# Designing an antibody against a DUF4367 protein

The target is a DUF4367 domain-containing protein from Qingrenia yutianensis, possibly a single domain of it. The site spans several strands and their neighboring loops, including the N-terminal segment.

Target sequence: MQIPNPLVEYKTVDEAKNTLSFDAPVPTFVPDGYKIDYVGTIAGETLQIFYKNGKNEIVFRAAKGSDDISGDYNVYKNTKTVSVNGTDAKYRENVETSGAVWTKDGLTFSVYADTVISEKDASDIIASVK

Starting antibody Fv: VH: EVQLQQSGPVLVKPGASVKISCKASGYIDTDDDMHWVRQSNGKSLEWIGRIRPRSLRTSYKHNFKDKASLTVDKSSSTAYMELHSLTSEDSAVYYCARDPFEYWGQGTTLTVSS VL: QAVVTQESALTTSPGETVTLTCRSSTGAINLNTNLNWVQEKPDHLFTGLIAGFNIRHPGVPARFSGSLIGDKAALTITGAQTEDEAIYFCALPLLFNLVFGGGTKLTVL

Predicted complex (target, then binder):
Amino acid sequence: MQIPNPLVEYKTVDEAKNTLSFDAPVPTFVPDGYKIDYVGTIAGETLQIFYKNGKNEIVFRAAKGSDDISGDYNVYKNTKTVSVNGTDAKYRENVETSGAVWTKDGLTFSVYADTVISEKDASDIIASVK
Amino acid sequence: EVQLQQSGPVLVKPGASVKISCKASGYIDTDDDMHWVRQSNGKSLEWIGRIRPRSLRTSYKHNFKDKASLTVDKSSSTAYMELHSLTSEDSAVYYCARDPFEYWGQGTTLTVSS
Amino acid sequence: QAVVTQESALTTSPGETVTLTCRSSTGAINLNTNLNWVQEKPDHLFTGLIAGFNIRHPGVPARFSGSLIGDKAALTITGAQTEDEAIYFCALPLLFNLVFGGGTKLTVL
Repeated sequence: MQIPNPLVEYKTVDEAKNTLSFDAPVPTFVPDGYKIDYVGTIAGETLQIFYKNGKNEIVFRAAKGSDDISGDYNVYKNTKTVSVNGTDAKYRENVETSGAVWTKDGLTFSVYADTVISEKDASDIIASVK
Repeated sequence: EVQLQQSGPVLVKPGASVKISCKASGYIDTDDDMHWVRQSNGKSLEWIGRIRPRSLRTSYKHNFKDKASLTVDKSSSTAYMELHSLTSEDSAVYYCARDPFEYWGQGTTLTVSS
Repeated sequence: QAVVTQESALTTSPGETVTLTCRSSTGAINLNTNLNWVQEKPDHLFTGLIAGFNIRHPGVPARFSGSLIGDKAALTITGAQTEDEAIYFCALPLLFNLVFGGGTKLTVL
């Protein structure tokens, strides 16, 4: 007997969203060259989307609540608050990784890249989550 | 019974490339990721990356993005890892392992010697 | 970057219960981490013991169990056997990485 893996992959974003107890907003913009590589859920509670451009990745997560759900435990040298359409996001970067976390309408979000993406690209992703 | 059989030991000079094979036999779920891991100094394990055989999706640890390339030949049930621009620091035993790490290959010793 | 810490060595005796731990330097281990335990026996013989921090792989003896204890993952061997002498690694999936602990050498005397 196999006990379910908390990570469950789906074929489409809509399939994954339909398994959640909330209507998960998702990015409508990603930087040029990034395409969806993986869509899934974590423990039936968190939407997770991986985008890939060559060997580079961007990960988006959305869940209910206000906790940081990014799974990011890196140490960051540069941290600041960026304001995107009236929503404050915590932007972070080091030499290898960059990303942001924010909350809106009772939901918590993260977007992270395994490269340093521009603050503008990060802001554009955040603004596109609908 | 699942078995992962890796190619034999390799001795090369710095700057070379090598390709290590990992052939699966027995019952095989082609949707399971194949991981690649190396062991240096007889104890430390370092994850290199993974490939999903069905979709060919890959992920790499950051420092291996330019070092390793993962592929699969579905018709022979063989996963491959190519390692590029080798240095003596790449000398290690390299393993394939099927997600979630239940089955491992026997290891391939790579020696990079000037 | 996260460092996954395990005891470097533990010694036990046949029939005793021993617990190995696995801790991330930067955060708590929880169900979202999907932690694995792997055994290395002499001559590079690796096998998986536990997936999802508490799910035994088929054929793994029932004396092996996985759990979460506080902010750590734990591997407990209830009634250790001499053939359990090995090196035990945890593997922790992270955001863009998978990190192995340094390994615990278990001696059974």

All structures and outcomes here are computed rather than measured. Numbering runs sequentially along each chain, and residues given without a chain name belong to the target. Each mutant is built on the current lead, the best design so far, and compared with it.

## The N-terminal segment and the strands

Problem: Heavy-chain P100, in CDR-H3, has no lasting contact with the target. What follows from P to F at position 100?

Solution: The mutant is predicted to bind much more tightly and becomes the current lead. The phenylalanine rests against target I3, probably covering a hydrophobic side chain that proline left unused. The heavy-chain framework also gains hydrogen bonds to the D114 backbone.

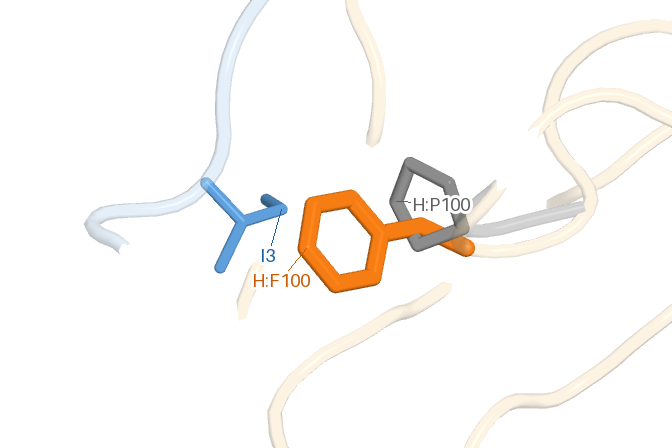
Heavy-chain P to F at position 100 beside target I3, with the old side chain overlaid in gray, the new one orange and the target blue. The close-ups each come from a single predicted structure, whose polar contacts are dashed; the text goes by what most predictions agree on, which may be fewer bonds.

Problem: Heavy-chain D31 makes no steady contact, while heavy-chain R57 forms salt bridges with E9 and D37 and touches Y38. How do D to Q at position 31 and R to H at position 57 fare?

Solution: The pair ranks better and is carried forward. Histidine hydrogen-bonds to D37 and nestles among Y38, F50 and K52, while glutamine finds no stable partner. The ring's fit may outweigh the lost salt bridges, though neither swap is tested alone.

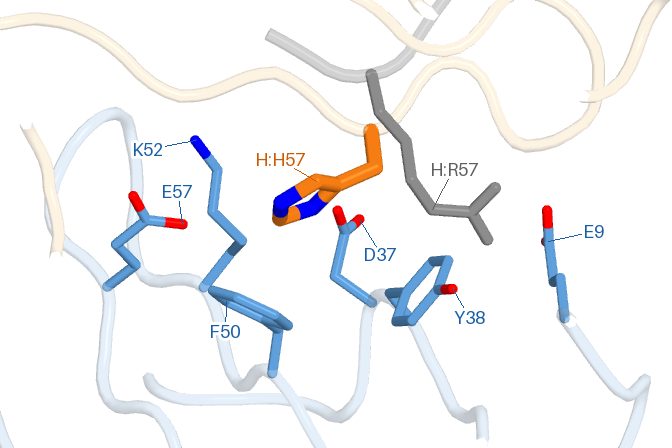
Heavy-chain R to H at position 57, with target E9, D37, Y38, F50 and K52.

Problem: Light-chain L95 touches V59, D72 and Y112 and shares a backbone hydrogen bond with G71. Light-chain F96 covers E57, V59, T97 and Y112 through D114. What happens with L to Y at position 95 and F to M at position 96?

Solution: Predicted binding is much weaker, so the current lead stays. Tyrosine keeps leucine's packing and hydrogen-bonds to D72, but loses the G71 bond. Methionine reaches only F50. Vacating the phenylalanine's broad patch is a plausible cause, although either swap could contribute.

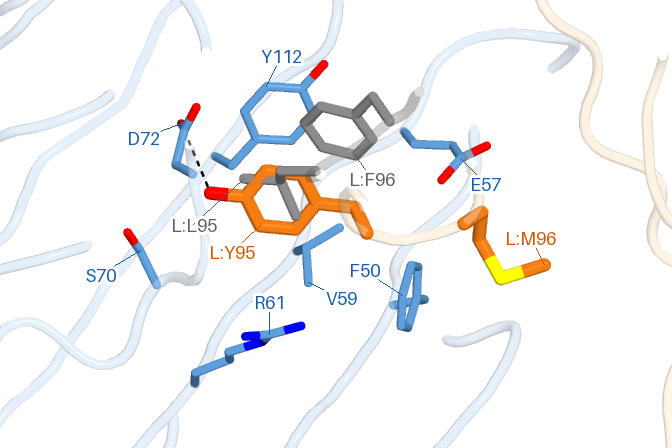
Light-chain L to Y at position 95 and F to M at position 96, with target F50, E57, V59, D72 and Y112.

## Around target K52 and the binder's CDR3 loops

Problem: Heavy-chain T58 hydrogen-bonds to K52 through backbone and side chain, and heavy-chain D99 hydrogen-bonds to N5. What do T to S at position 58 and D to Q at position 99 do?

Solution: Together they are predicted to improve binding, and both are kept. Serine preserves the K52 bonds, and glutamine lies against N5 in place of hydrogen-bonding to it. Removing a charge from the interface may help, but the contacts offer no clear explanation.

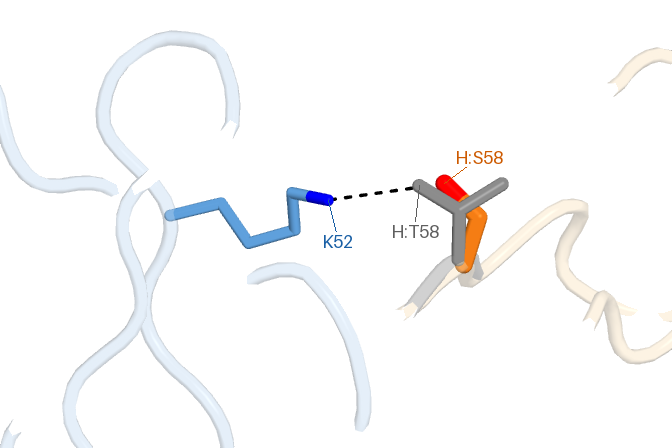
Heavy-chain T to S at position 58, with target K52.

Problem: Light-chain P93, in CDR-L3, has no regular partner on the target. What is the effect of P to Q at position 93?

Solution: The mutant ranks far worse and is dropped. Glutamine makes no steady contact either, but contacts shift elsewhere, including the loss of light-chain A28's contact with Y73. Proline may help shape the loop in this sequence context.

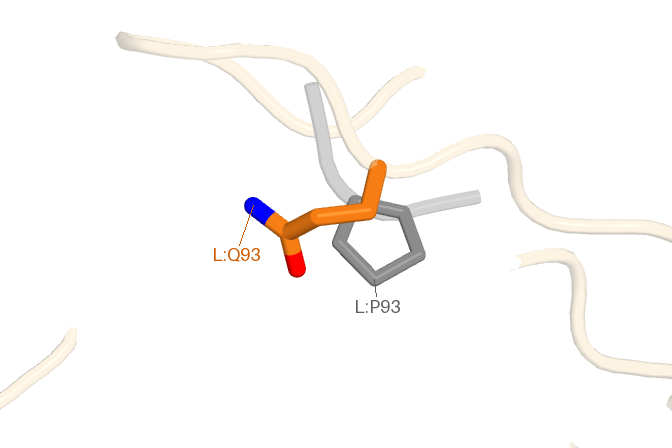
Light-chain P to Q at position 93, with no target residue near enough to draw.

Problem: Heavy-chain Y27 lacks a steady contact, and heavy-chain S58 hydrogen-bonds to K52. How does a mutant with Y to R at position 27 and S to A at position 58 compare?

Solution: It is predicted to bind more weakly, and neither swap is kept. Alanine retains only the backbone bond to K52, and arginine does not engage the target. The missing hydroxyl may matter, though an indirect effect of the arginine is also possible.

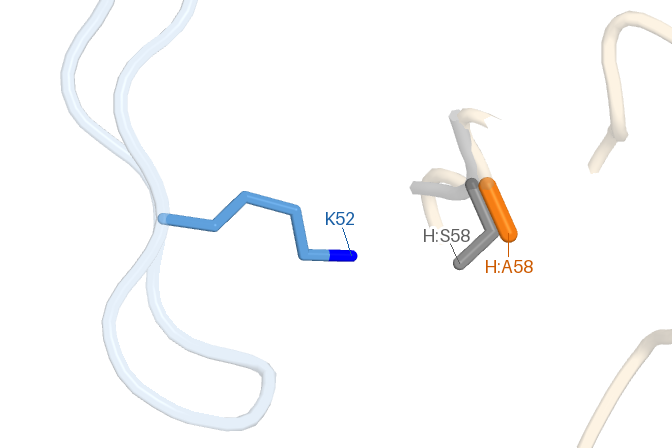
Heavy-chain S to A at position 58, with target K52.

## Target I3 to E9 and the Y73 loop

Problem: Heavy-chain D32 hydrogen-bonds to N5, and heavy-chain R54 leans on E9. What comes of D to L at position 32 with R to S at position 54?

Solution: This mutant ranks better and becomes the current lead. Leucine sits against N5, serine hydrogen-bonds to E9, and heavy-chain R52 gains packing with L7. A small polar residue may suit the space beside E9, but the two swaps cannot be credited separately.

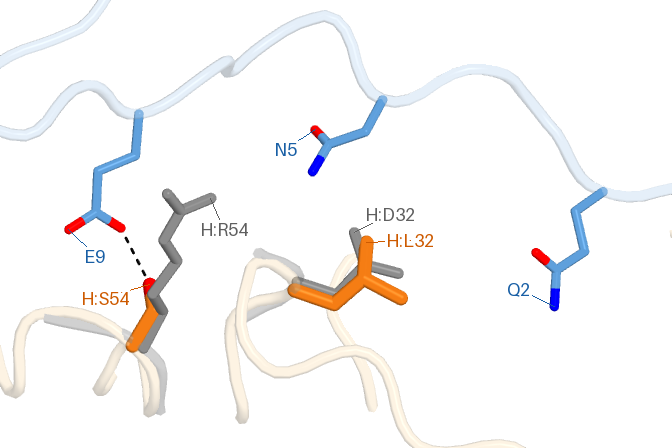
Heavy-chain D to L at position 32 and R to S at position 54, with target Q2, N5 and E9.

Problem: Heavy-chain D33 grazes L7, and light-chain L94 rests on Y73. What about heavy-chain D to F at position 33 with light-chain L to S at position 94?

Solution: The pair is predicted to impair binding and is set aside. Phenylalanine presses against L7, while serine stays against Y73 and hydrogen-bonds to its backbone. However, heavy-chain R52 loses its hold on L7 and heavy-chain Q31 its bond to N5, suggesting that the ring disturbs its neighbors.

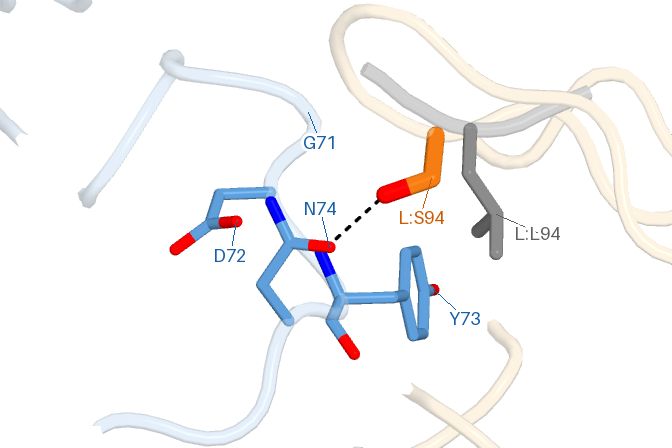
Light-chain L to S at position 94, with target G71, D72, Y73 and N74.

Problem: Light-chain I55, in CDR-L2, touches I3. How does I to T at position 55 rank?

Solution: It ranks about the same, so the current lead stands. Threonine also touches I3, and its smaller branched side chain seems sufficient for this contact.

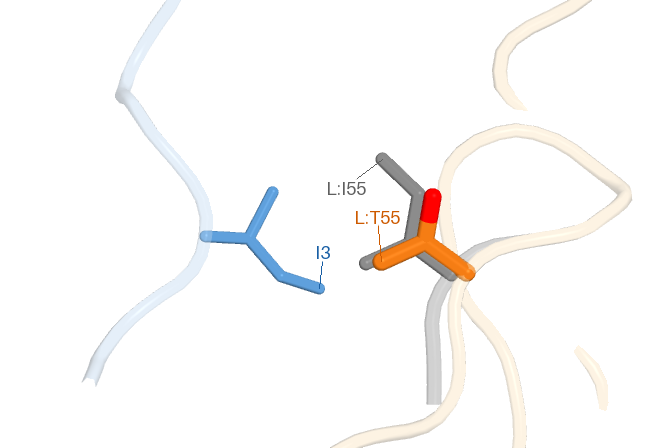
Light-chain I to T at position 55, with target I3.

Problem: Heavy-chain I28 has no lasting contact, and light-chain L94 lies against Y73. What results from heavy-chain I to T at position 28 and light-chain L to S at position 94?

Solution: Predicted binding is essentially unchanged, and neither swap is adopted. Threonine finds no partner, while serine again hydrogen-bonds to the Y73 backbone. CDR-L1 both gains and loses contacts around Y73, perhaps in an even trade.

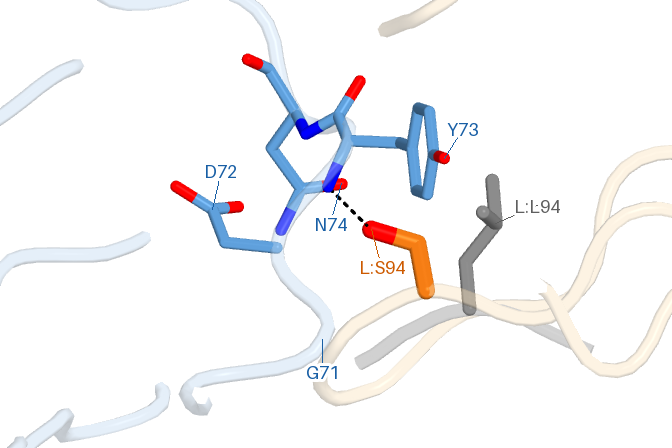
Light-chain L to S at position 94, beside target G71 through N74.

Problem: Light-chain P93 makes no steady contact, and its neighbor, light-chain L94, meets Y73. What happens when P to Q at position 93 accompanies L to S at position 94?

Solution: The mutant ranks level with the current lead, which is retained. Glutamine brushes G71 and Y73, and serine hydrogen-bonds to N74 and the Y73 backbone. Since the glutamine alone ranks far worse, serine appears to compensate, possibly by letting the loop settle differently.

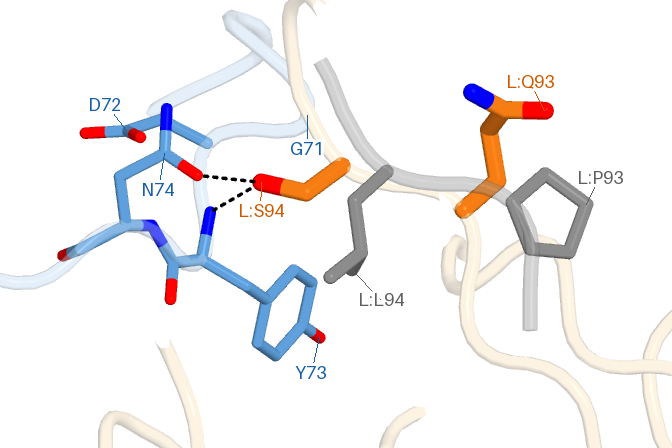
Light-chain P to Q at position 93 and L to S at position 94, with target G71 through N74.

Problem: Heavy-chain S55 lies at the fringe of E9, D37 and Y38, while light-chain P58 rests on M1. How do heavy-chain S to H at position 55 and light-chain P to L at position 58 fare?

Solution: They are predicted to impair binding and are discarded. Histidine lies against E9 and hydrogen-bonds to it, but leucine hardly reaches M1, and heavy-chain H57 loses contact with K52. The lost packing may outweigh the new bond.

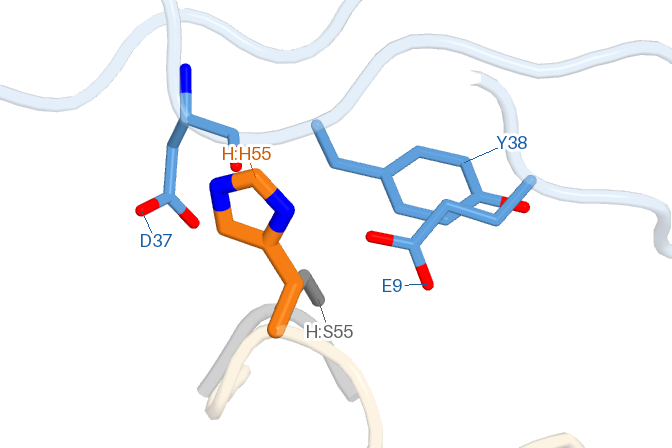
Heavy-chain S to H at position 55, with target E9, D37 and Y38.

Problem: Light-chain A28 touches Y73, and light-chain L95 contacts D72 and Y112 while its backbone bonds to G71. What follows from A to L at position 28 and L to N at position 95?

Solution: The mutant is predicted to bind far more weakly and is not kept. The new leucine only skims Y73. Asparagine keeps the G71 bond but leaves D72 and Y112 for the backbone of Y73 and N74, and light-chain F96 loses E57. Polar bonds may be a poor substitute for hydrophobic packing here, though the swaps are not separated.

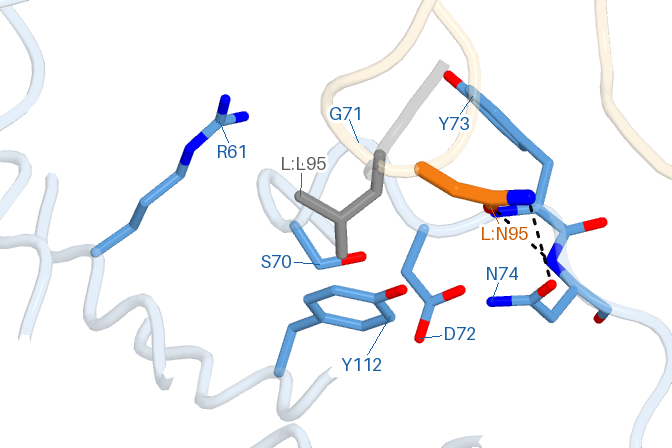
Light-chain L to N at position 95, with target G71 through N74 and Y112.

Problem: Heavy-chain S54 hydrogen-bonds to E9, and light-chain L94 sits against Y73. What do heavy-chain S to K at position 54 and light-chain L to Y at position 94 do?

Solution: The pair ranks far worse, leaving the current lead in place. Lysine touches E9 without forming a salt bridge, and tyrosine still meets Y73. Heavy-chain R52 loses L7 and light-chain A28 loses Y73, so either larger residue may be crowding its neighbors.

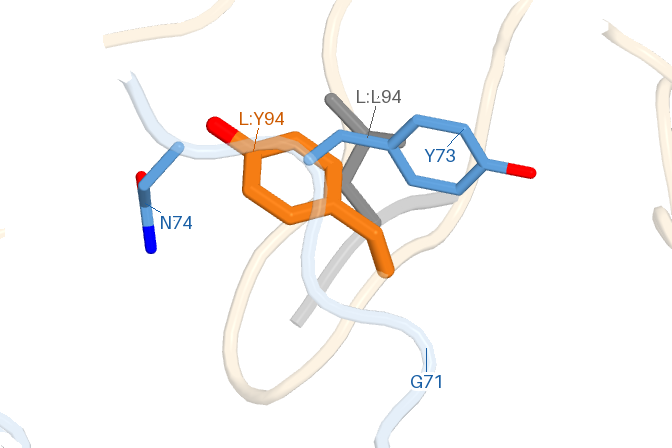
Light-chain L to Y at position 94, with target G71, Y73 and N74.

## The CDR-H2 and CDR-H3 surface

Problem: In the current lead, heavy-chain S58 bonds to K52 only through its backbone, and heavy-chain Q99 hydrogen-bonds to N5. What is the effect of S to T at position 58 with Q to Y at position 99?

Solution: Much weaker binding is predicted, and both swaps are dropped. Threonine adds a side-chain bond to K52. Tyrosine abandons N5 for L7, and heavy-chain R52 loses its bond to the L7 backbone. Because earlier leads carry threonine, tyrosine is the likelier cause.

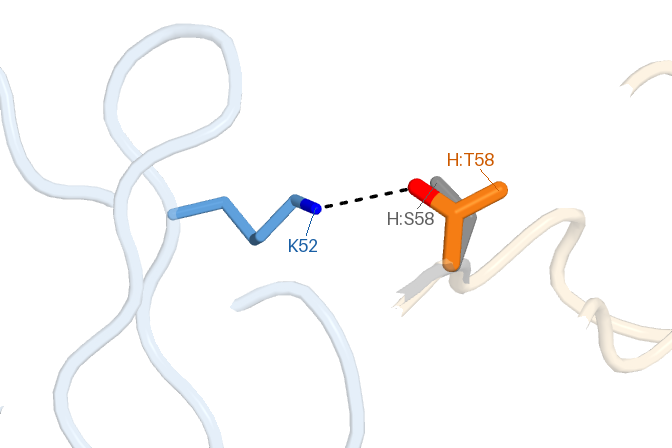
Heavy-chain S to T at position 58, with target K52.

Problem: Heavy-chain R52 forms a salt bridge with E9, bonds to the L7 backbone and touches L7 and Y38. Heavy-chain F100 lies against I3 and P6. How do R to L at position 52 and F to A at position 100 compare?

Solution: The mutant ranks far worse and is set aside. Leucine retains only Y38, and alanine has no steady contact. Both losses probably matter, since leucine cannot supply arginine's polar bonds and phenylalanine alone brings a large predicted gain over proline.

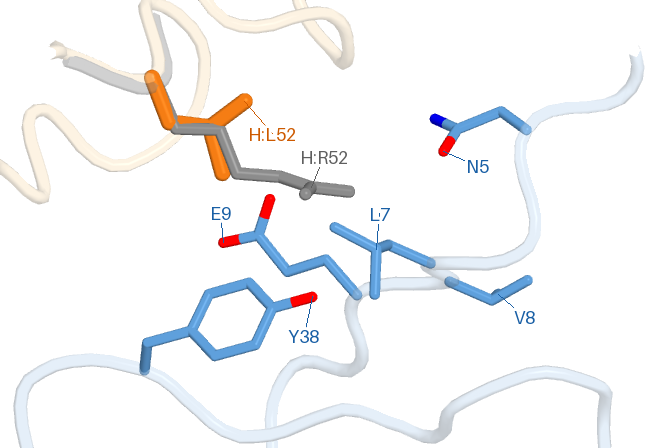
Heavy-chain R to L at position 52, with target L7, E9 and Y38.

## The whole interface

The best design overall is the seventh mutant, which ranks far better than the start and has a confidently predicted interface. Its swaps give heavy-chain Q31, L32, S54, H57, S58, Q99 and F100, with the light-chain sequence unchanged.

Final design: VH: EVQLQQSGPVLVKPGASVKISCKASGYIDTQLDMHWVRQSNGKSLEWIGRIRPSSLHSSYKHNFKDKASLTVDKSSSTAYMELHSLTSEDSAVYYCARQFFEYWGQGTTLTVSS VL: QAVVTQESALTTSPGETVTLTCRSSTGAINLNTNLNWVQEKPDHLFTGLIAGFNIRHPGVPARFSGSLIGDKAALTITGAQTEDEAIYFCALPLLFNLVFGGGTKLTVL

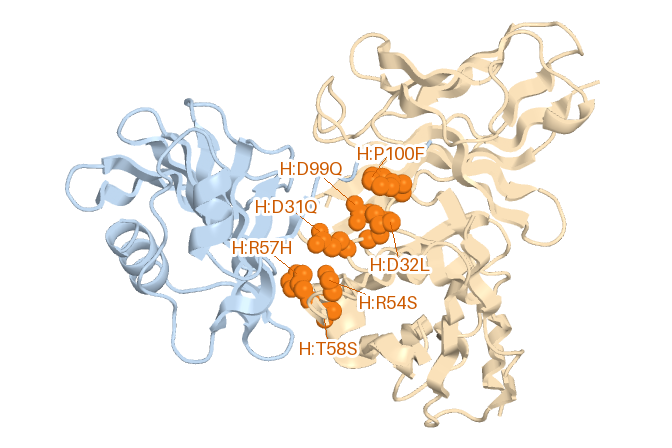
The final complex, with the target pale blue, the binder pale orange and side chains that differ from the start as orange spheres.

The predictions most clearly favor a large hydrophobic side chain, here phenylalanine, at heavy-chain position 100 against I3 and P6. Paired swaps suggest further heavy-chain preferences: arginine at 52 for L7 and E9, a small polar residue at 54 for E9, histidine at 57 among D37, Y38, F50 and K52, serine at 58, and uncharged leucine and glutamine at 32 and 99 beside N5. Heavy-chain framework contacts with K55 and D114 extend the interface but remain untested.

On the light-chain side, the predictions favor leucine at 95 and phenylalanine at 96 over the patch around V59 and Y112, with a small residue at 28 beside Y73. Light-chain position 55 tolerates threonine, and 94 appears to tolerate serine.

The predictions argue against aromatic residues at heavy-chain 33 or 99, where they may compete with heavy-chain R52 for L7. They also disfavor mutants that add bulk beside E9 or Y73, and glutamine in place of light-chain P93 unless serine follows it.